Scientist: The target is a DUF6894 family protein from Sphingomonas: MQRYFVNLTEHGLRITDDDGFLASGLEAARQMAVAGAREMMAADIVNGKLCLSTLIEILDENRIVLDRARFKDLIHVSGG

The starting minibinder is: SFGKLKSKRALNLQYYEVINYLKSKGKDTSKVRKFAEEVLENFPEYIEEFEKLISIETIEEKAEFVLSLQ

Predicted structure:
């Protein structure tokens, strides 16, 4: 188990994960971060919103960015 | 579960709505943007202001509240 952090950049502001979370490796951390991002998008949709440009970053215990994705890359949107 | 991160994000979204409202009225947003950054950096200390902001019903009243926090 290793500690990872997630940061968001949204509407020009960086929102930092102060606590972090434990995962067995980067792939597990990625799946946890993707699930969290999808939960956030689900809550946004309930409120009639969706910001596809929100950036999510996964960091290691030394705060080094290991991976990046935008919300748009985590879902499929059709009919637009 | 990312609970604290989600709370900080929810607060940022409130400030973003206020900023868009002020832009639509042709008002300066630079002070509100700077204050939002300070709040996110010191989130536990501003939890009461967050709770008050989310309870306000209209965007006009939210903007007045945020501008009063200088």
């Amino acid at each position: 188990m290793q500690r990872y952090f997630v940061n968001l950049t949204e509407h020009g502001l960086r929102i930092t994960d102060d606590d972090g979370f434990l995962a067995s490796g980067l792939e597990a951390a990625r799946q946890m971060a993707v699930a969290g991002a999808r939960e956030m998008m689900a809550a946004d949709i309930v409120n009639g919103k969706l910001c596809l440009s929100t950036l999510i970053e996964i960091l290691d215990e030394n705060r080094i960015v290991l991976d990046r994705a935008r919300f748009k890359d985590l879902i499929h949107v059709s009919g637009g | 579960s990312f609970g604290k991160l989600k709370s900080k994000r929810a607060l940022n979204l409130q400030y973003y709505e206020v900023i868009n409202y002020l832009k639509s009225k042709g008002k300066d947003t630079s002070k509100v943007r700077k204050f939002a950054e300070e709040v996110l950096e010191n989130f536990p200390e501003y939890i009461e202001e967050f709770e008050k902001l989310i309870s306000i019903e209209t965007i006009e009243e939210k903007a007045e509240f945020v501008l009063s926090l200088q």

Colleague: Every structure and binding outcome here is computed rather than measured.

Scientist: Binder Tyr16 touches target His11, and binder Leu40 touches target Leu13. Is the Y16H, L40V mutant better, worse or the same as the start?

Colleague: About the same in predicted binding, so the start remains the current lead. His16 adds a hydrogen bond to target His11 and Val40 moves to target Ile15, apparently without net benefit.

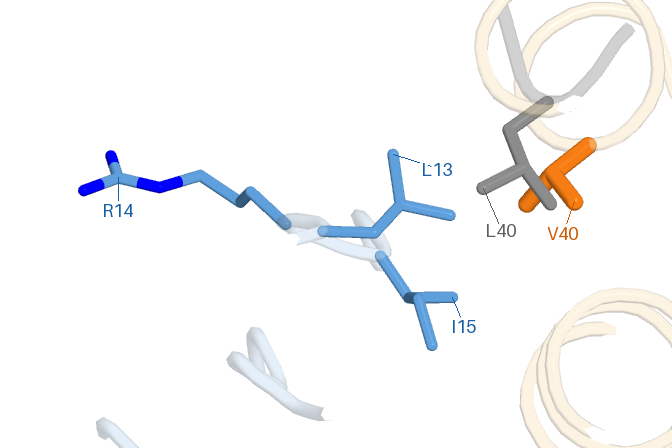
L40V near target Leu13, Arg14 and Ile15, with the old side chain gray, the new orange and target residues blue. Only one of the repeated predictions is pictured each time, with dashes for its possible hydrogen bonds; the text goes by what most predictions agree on, which may be fewer bonds.

Scientist: Binder Glu17 forms a salt bridge with target Lys49. Is E17D with Y16H worth pursuing?

Colleague: Not for binding, which is predicted to stay level. Asp17 keeps the bridge and His16 still meets target His11, so both probably fill the old roles.

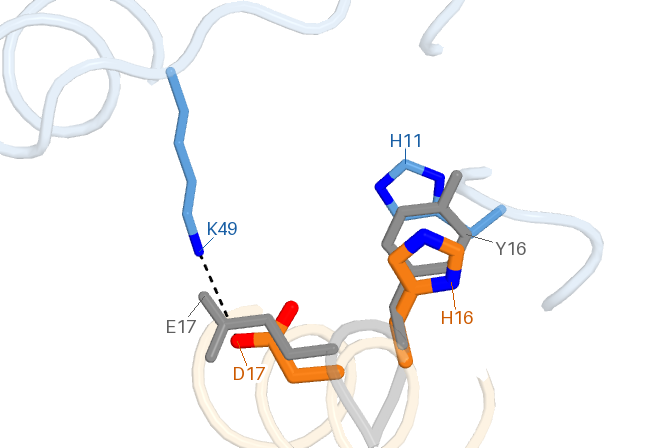
Y16H and E17D beside target His11 and Lys49.

Scientist: Binder Phe35 and Glu38, in helix 2, make no lasting target contact. Which way do F35L and E38F shift affinity?

Colleague: Neither way; affinity is likely unchanged, presumably because the replacements don't engage the target either.

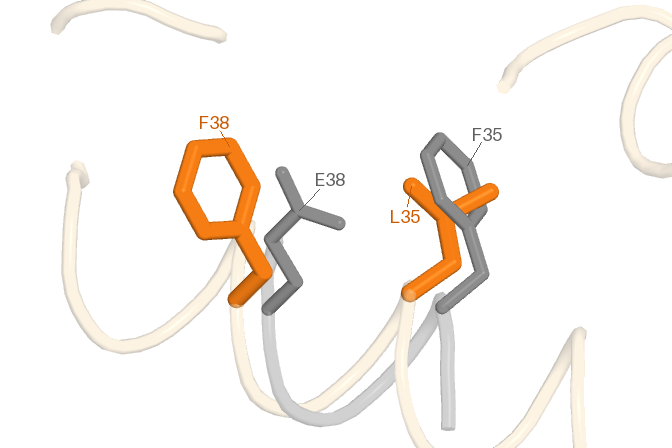
F35L and E38F, with no target residue close enough to draw.

Scientist: Binder Glu17 pairs with target Lys49, and binder Glu37 rests against target Leu13. Do E17L and E37D impair binding?

Colleague: Yes, predicted binding is impaired. Both contacts vanish, and binder Leu40 leaves target Leu13. Leucine cannot form a salt bridge, and aspartate may be too short to reach.

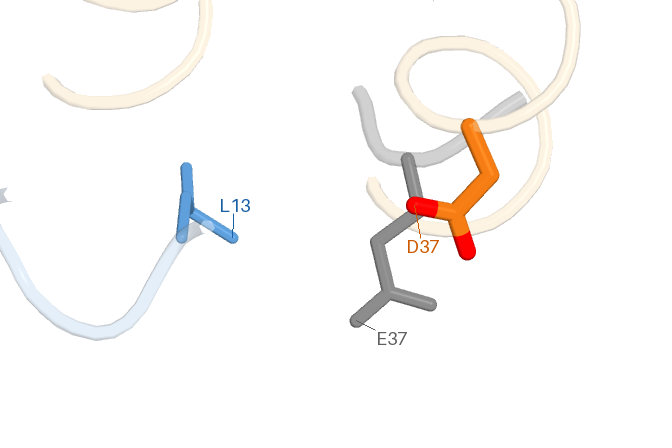
E37D near target Leu13.

Scientist: How does Y16H, by target His11, compare when paired with P44D, at a helix 3 proline with no stable target contact?

Colleague: Better, by prediction, and this mutant becomes the current lead. His16 stays against target His11, and binder Lys4 gains a salt bridge to target Asp18. The new aspartate finds no steady partner, so the cause is unclear.

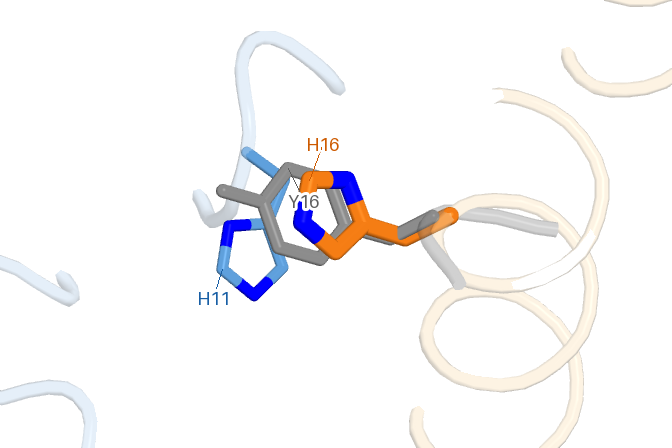
Y16H beside target His11.

Scientist: In helix 1, Lys8 contacts target Ile15, Thr16 and Asp18, while Arg9 bridges to target Glu10 and Asp44 and lies against Leu8, Ile15 and Met40. Is K8E with R9L worth pursuing?

Colleague: No, predicted binding is far worse, and no reliable placement emerges. Losing two positive charges and adding a negative one probably suits this acidic surface badly.

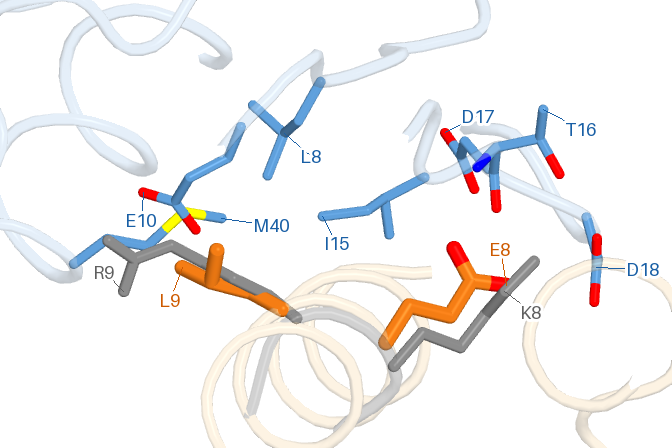
K8E and R9L laid onto the earlier pose, near target Glu10, Ile15, Thr16 and Asp18.

Scientist: Binder Asn12 hydrogen-bonds to the target's Glu10 backbone and touches its Leu13 and Ile15. Binder Leu13 grazes target Glu10, His11 and Asp44. Where do N12Y and L13E send affinity?

Colleague: Downward; it likely drops sharply. Tyr12 keeps only target Leu13, and binder Lys4 and Lys8 lose contacts. Glu13 bridges to target Lys49 but sits near target Glu10 and Asp44, which may repel it.

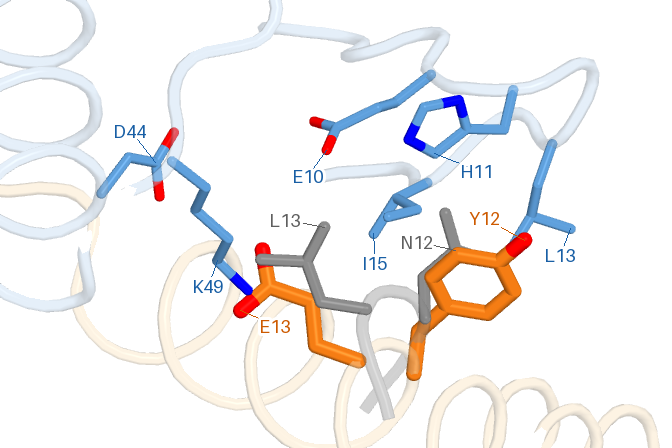
N12Y and L13E among target Glu10, Leu13, Asp44 and Lys49.

Scientist: Does N12D, at that same asparagine, impair binding alongside E17N, at the partner of target Lys49?

Colleague: Yes, severely in the prediction. Asp12 keeps its packing but loses the backbone hydrogen bond, probably because its side chain lacks a donor. Neutral Asn17 loses the bridge, and binder Lys4 and Lys8 again shed contacts.

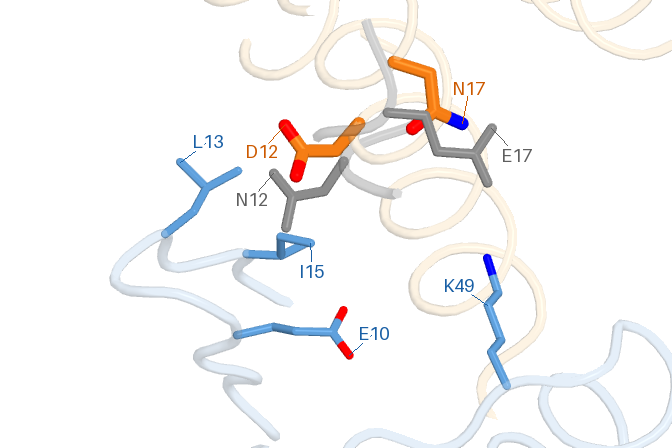
N12D and E17N near target Glu10, Leu13, Ile15 and Lys49.

Scientist: Binder Lys8 bonds to target Thr16 and Asp18, and binder His16 touches target His11. Is the K8W, H16V mutant better, worse or the same?

Colleague: Far worse, as modelled, with no trustworthy bound arrangement. Both mutants lacking Lys8 fare this way, suggesting its polar contacts matter, though neither isolates it.

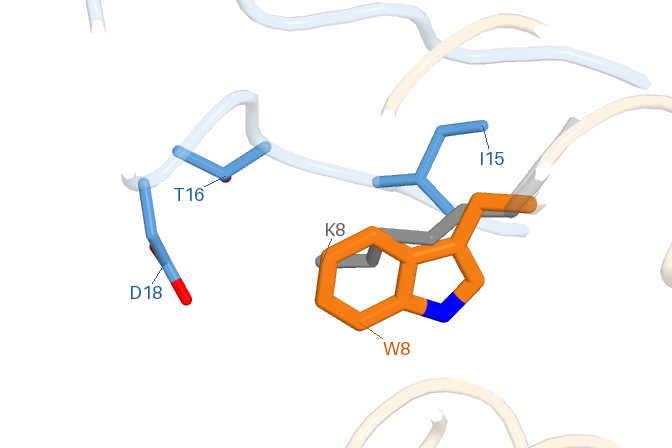
K8W near target Ile15, Thr16 and Asp18.

Scientist: Binder Ala10 has no steady partner. Is A10K worth pursuing with H16Y, beside target His11?

Colleague: Not for binding; the prediction is about unchanged. Lys10 finds no partner either, and Tyr16 keeps the contact with target His11.

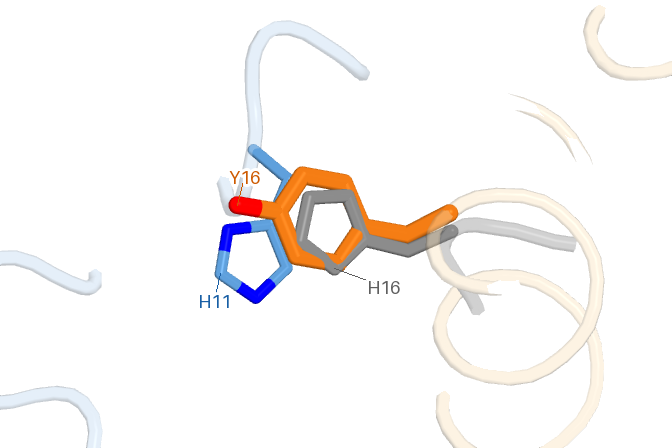
H16Y beside target His11.

Scientist: Which way does affinity move with E17D and L40V together, at residues touching target Lys49 and Leu13 respectively?

Colleague: Upward; it likely rises, and both edits join the current lead. Binder Asp17 keeps the bridge, while Val40 reaches both target Leu13 and Ile15, perhaps improving hydrophobic packing. Each edit appears in an earlier neutral mutant, so context seems to matter.

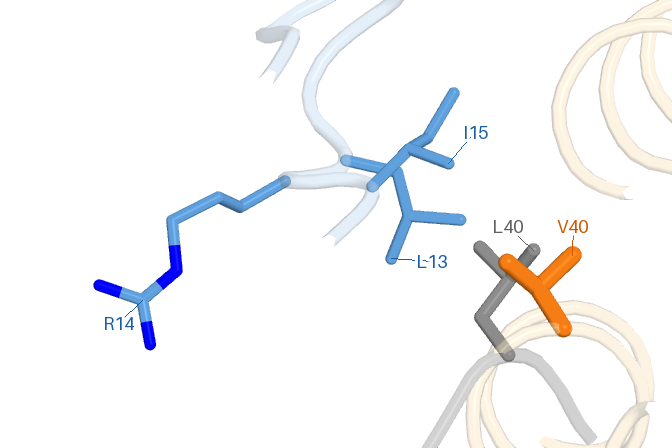
L40V near target Leu13, Arg14 and Ile15.

Scientist: Binder Leu13 skims target Glu10, His11 and Asp44, and binder Glu37 touches target Leu13. Do L13I and E37V impair binding?

Colleague: No, predicted binding is left intact, and the current lead stands. Ile13 remains peripheral and Val37 still meets target Leu13, suggesting that contact needs no charge.

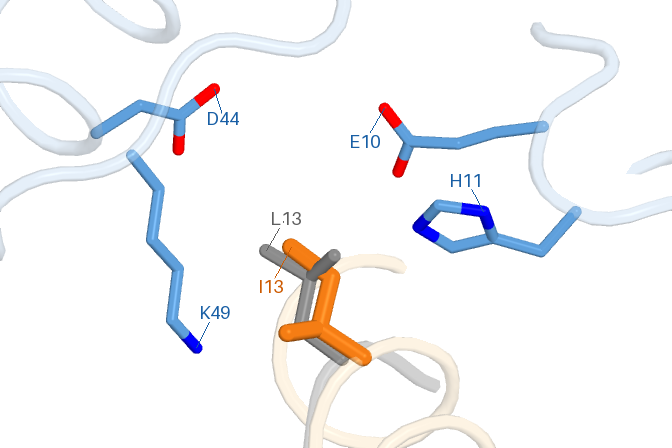
L13I near target Glu10, His11, Asp44 and Lys49.

Scientist: Binder Lys6 bridges to target Glu39 and touches Met40. How does K6R compare when combined with L13F at that peripheral leucine?

Colleague: Far worse in predicted binding. Arg6 keeps target Met40 but loses the bridge. Phe13 presses on target Glu10 and His11, and binder Asp17 loses target Lys49, possibly through crowding by the ring.

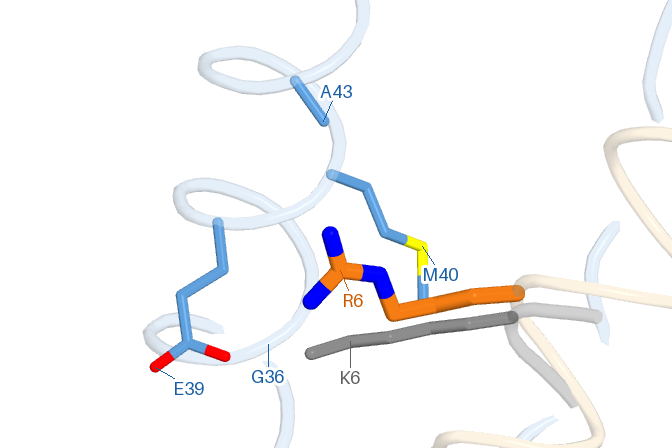
K6R near target Gly36, Glu39, Met40 and Ala43.

Scientist: Is L13W, at the same lightly touching leucine, worth pursuing with H16N, next to target His11?

Colleague: No, it is expected to bind far worse. Yet Asn16 keeps its contact, and Trp13 hydrogen-bonds to target Glu10 and lies against His11, Asp44 and Lys49. Binder Glu41 gains a bond to target Thr16 but nears the like-charged Asp18. Bulk or repulsion may outweigh the added contacts.

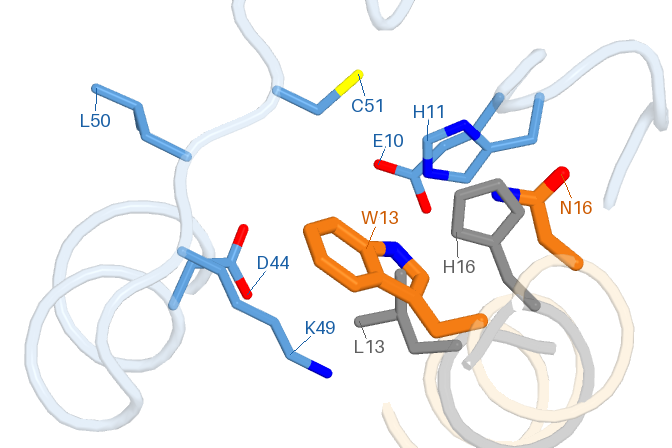
L13W and H16N near target Glu10, His11, Asp44 and Lys49.

Scientist: Binder Leu5 nestles among target Val6, Leu8, Ile15 and Asp17, and binder Lys6 pairs with target Glu39. Which way do L5Y and K6E shift affinity?

Colleague: Downward; it likely falls steeply. The binder shifts, Tyr5 meets target Ile15 and Met40, Glu6 disengages, and binder Phe2 loses target Val6, Phe21 and Met32. Tyrosine may be too large, and target Glu39 probably repels glutamate.

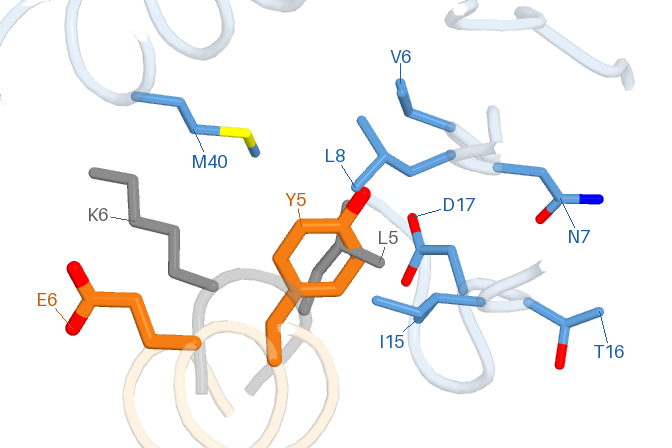
L5Y and K6E near target Val6, Leu8, Ile15 and Met40.

Scientist: Does L5I, in that same hydrophobic patch, impair binding when paired with H16L, by target His11?

Colleague: Yes, predicted binding suffers greatly. Leu16 keeps its contact, but Ile5 loses target Ile15, and binder Lys8 and Asn12 lose hydrogen bonds, although binder Lys4 gains a bridge to target Asp19. Branching nearer the backbone may unsettle the helix's fit.

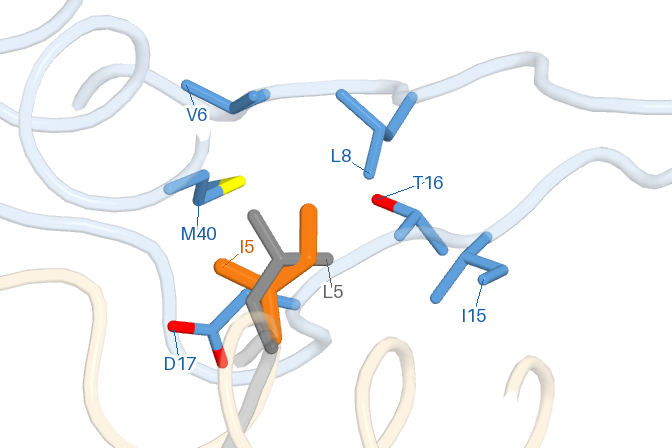
L5I near target Val6, Leu8, Ile15 and Asp17.

Scientist: Binder Leu13 only brushes the target, and Ala36 in helix 2 has no lasting contact. Is the L13V, A36K mutant better, worse or the same?

Colleague: Better, by prediction, so it becomes the current lead. Val13 still touches lightly, while Lys36 hydrogen-bonds to the target's His11 backbone. Lysine's reach plausibly helps, but the smaller valine may contribute too.

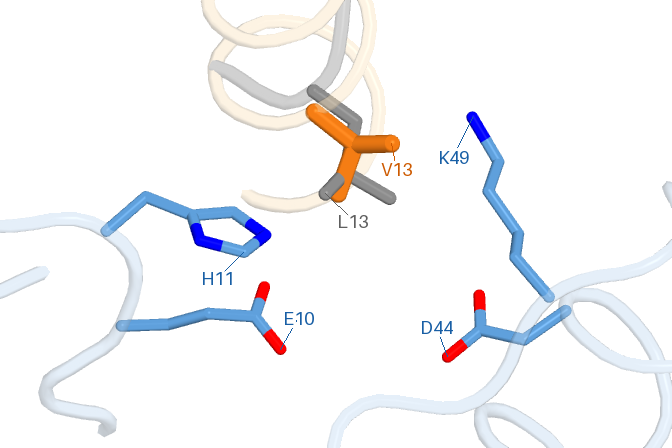
L13V near target Glu10, His11, Asp44 and Lys49.

Scientist: Binder Tyr15 has no stable target contact, while His16 meets target His11. Is Y15F with H16Y worth pursuing?

Colleague: No, modelled binding is far worse. Contacts at both positions are unchanged, yet binder Lys4 loses target Asp18 and binder Lys8 loses a bond to target Thr16. H16Y is tolerated in an earlier mutant, so the missing hydroxyl or the changed background may act indirectly.

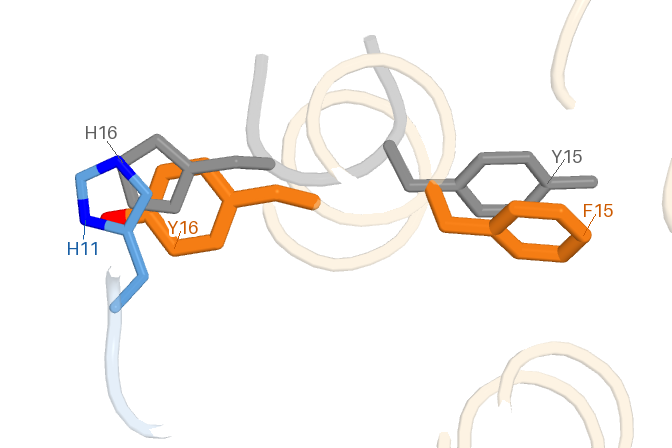
Y15F and H16Y with target His11.

Scientist: Binder Val13 grazes target Glu10, His11 and Lys49. Where does V13L send affinity together with H16F, at the other neighbour of target His11?

Colleague: Downward; it likely drops a long way. Binder Leu13 leans on target Glu10 and Phe16 stays on target His11, but binder Lys36 loses its hydrogen bond. The larger pair may displace it.

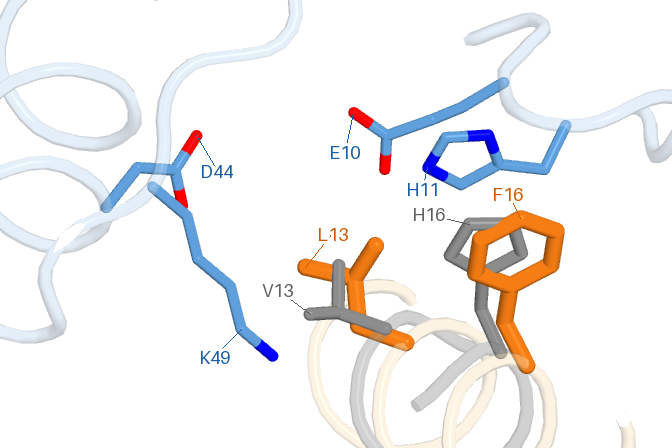
V13L and H16F near target Glu10, His11, Asp44 and Lys49.

Scientist: Which design is best overall?

Colleague: The one carrying L13V, Y16H, E17D, A36K, L40V and P44D, predicted to bind far better than the start, with a confidently modelled interface: SFGKLKSKRALNVQYHDVINYLKSKGKDTSKVRKFKEEVVENFDEYIEEFEKLISIETIEEKAEFVLSLQ

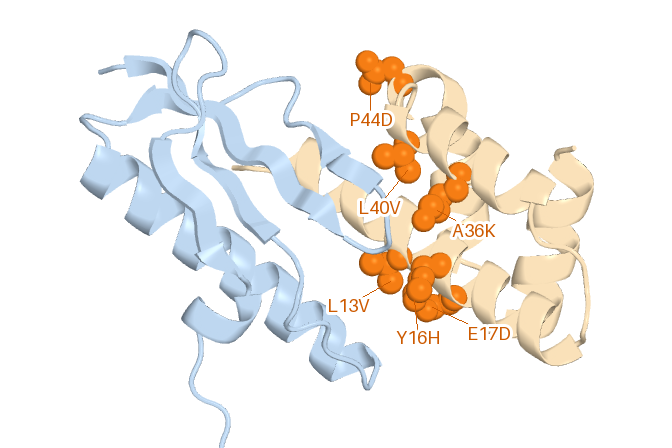
The final complex, with the target pale blue, the binder pale orange and changed side chains as orange spheres.

Scientist: What does this target want from a binder?

Colleague: The predictions favor hydrophobic anchors flanked by positive charge. Binder Phe2 covers target Val6, Phe21, Met32, Ala33 and Gly36, and binder Leu5 fits against target Val6, Leu8 and Ile15. Binder Lys4 and Lys8 pair with target Asp18, Lys6 with target Glu39, and Arg9 with target Glu10 and Asp44.

Further along the binder, they favor hydrogen-bond donors at 12 and 36 for the target's backbone, histidine at 16, an acid at 17 for target Lys49, and valine at 40 for target Leu13 and Ile15. Binder position 13 seems best kept small and aliphatic.

They disfavor aromatics or glutamate at 13, acids at 6 or 8, and replacing Leu5 or Asn12. Even conservative edits such as K6R and Y15F warrant caution. Because every mutant carries two edits, these single-position preferences remain inferences.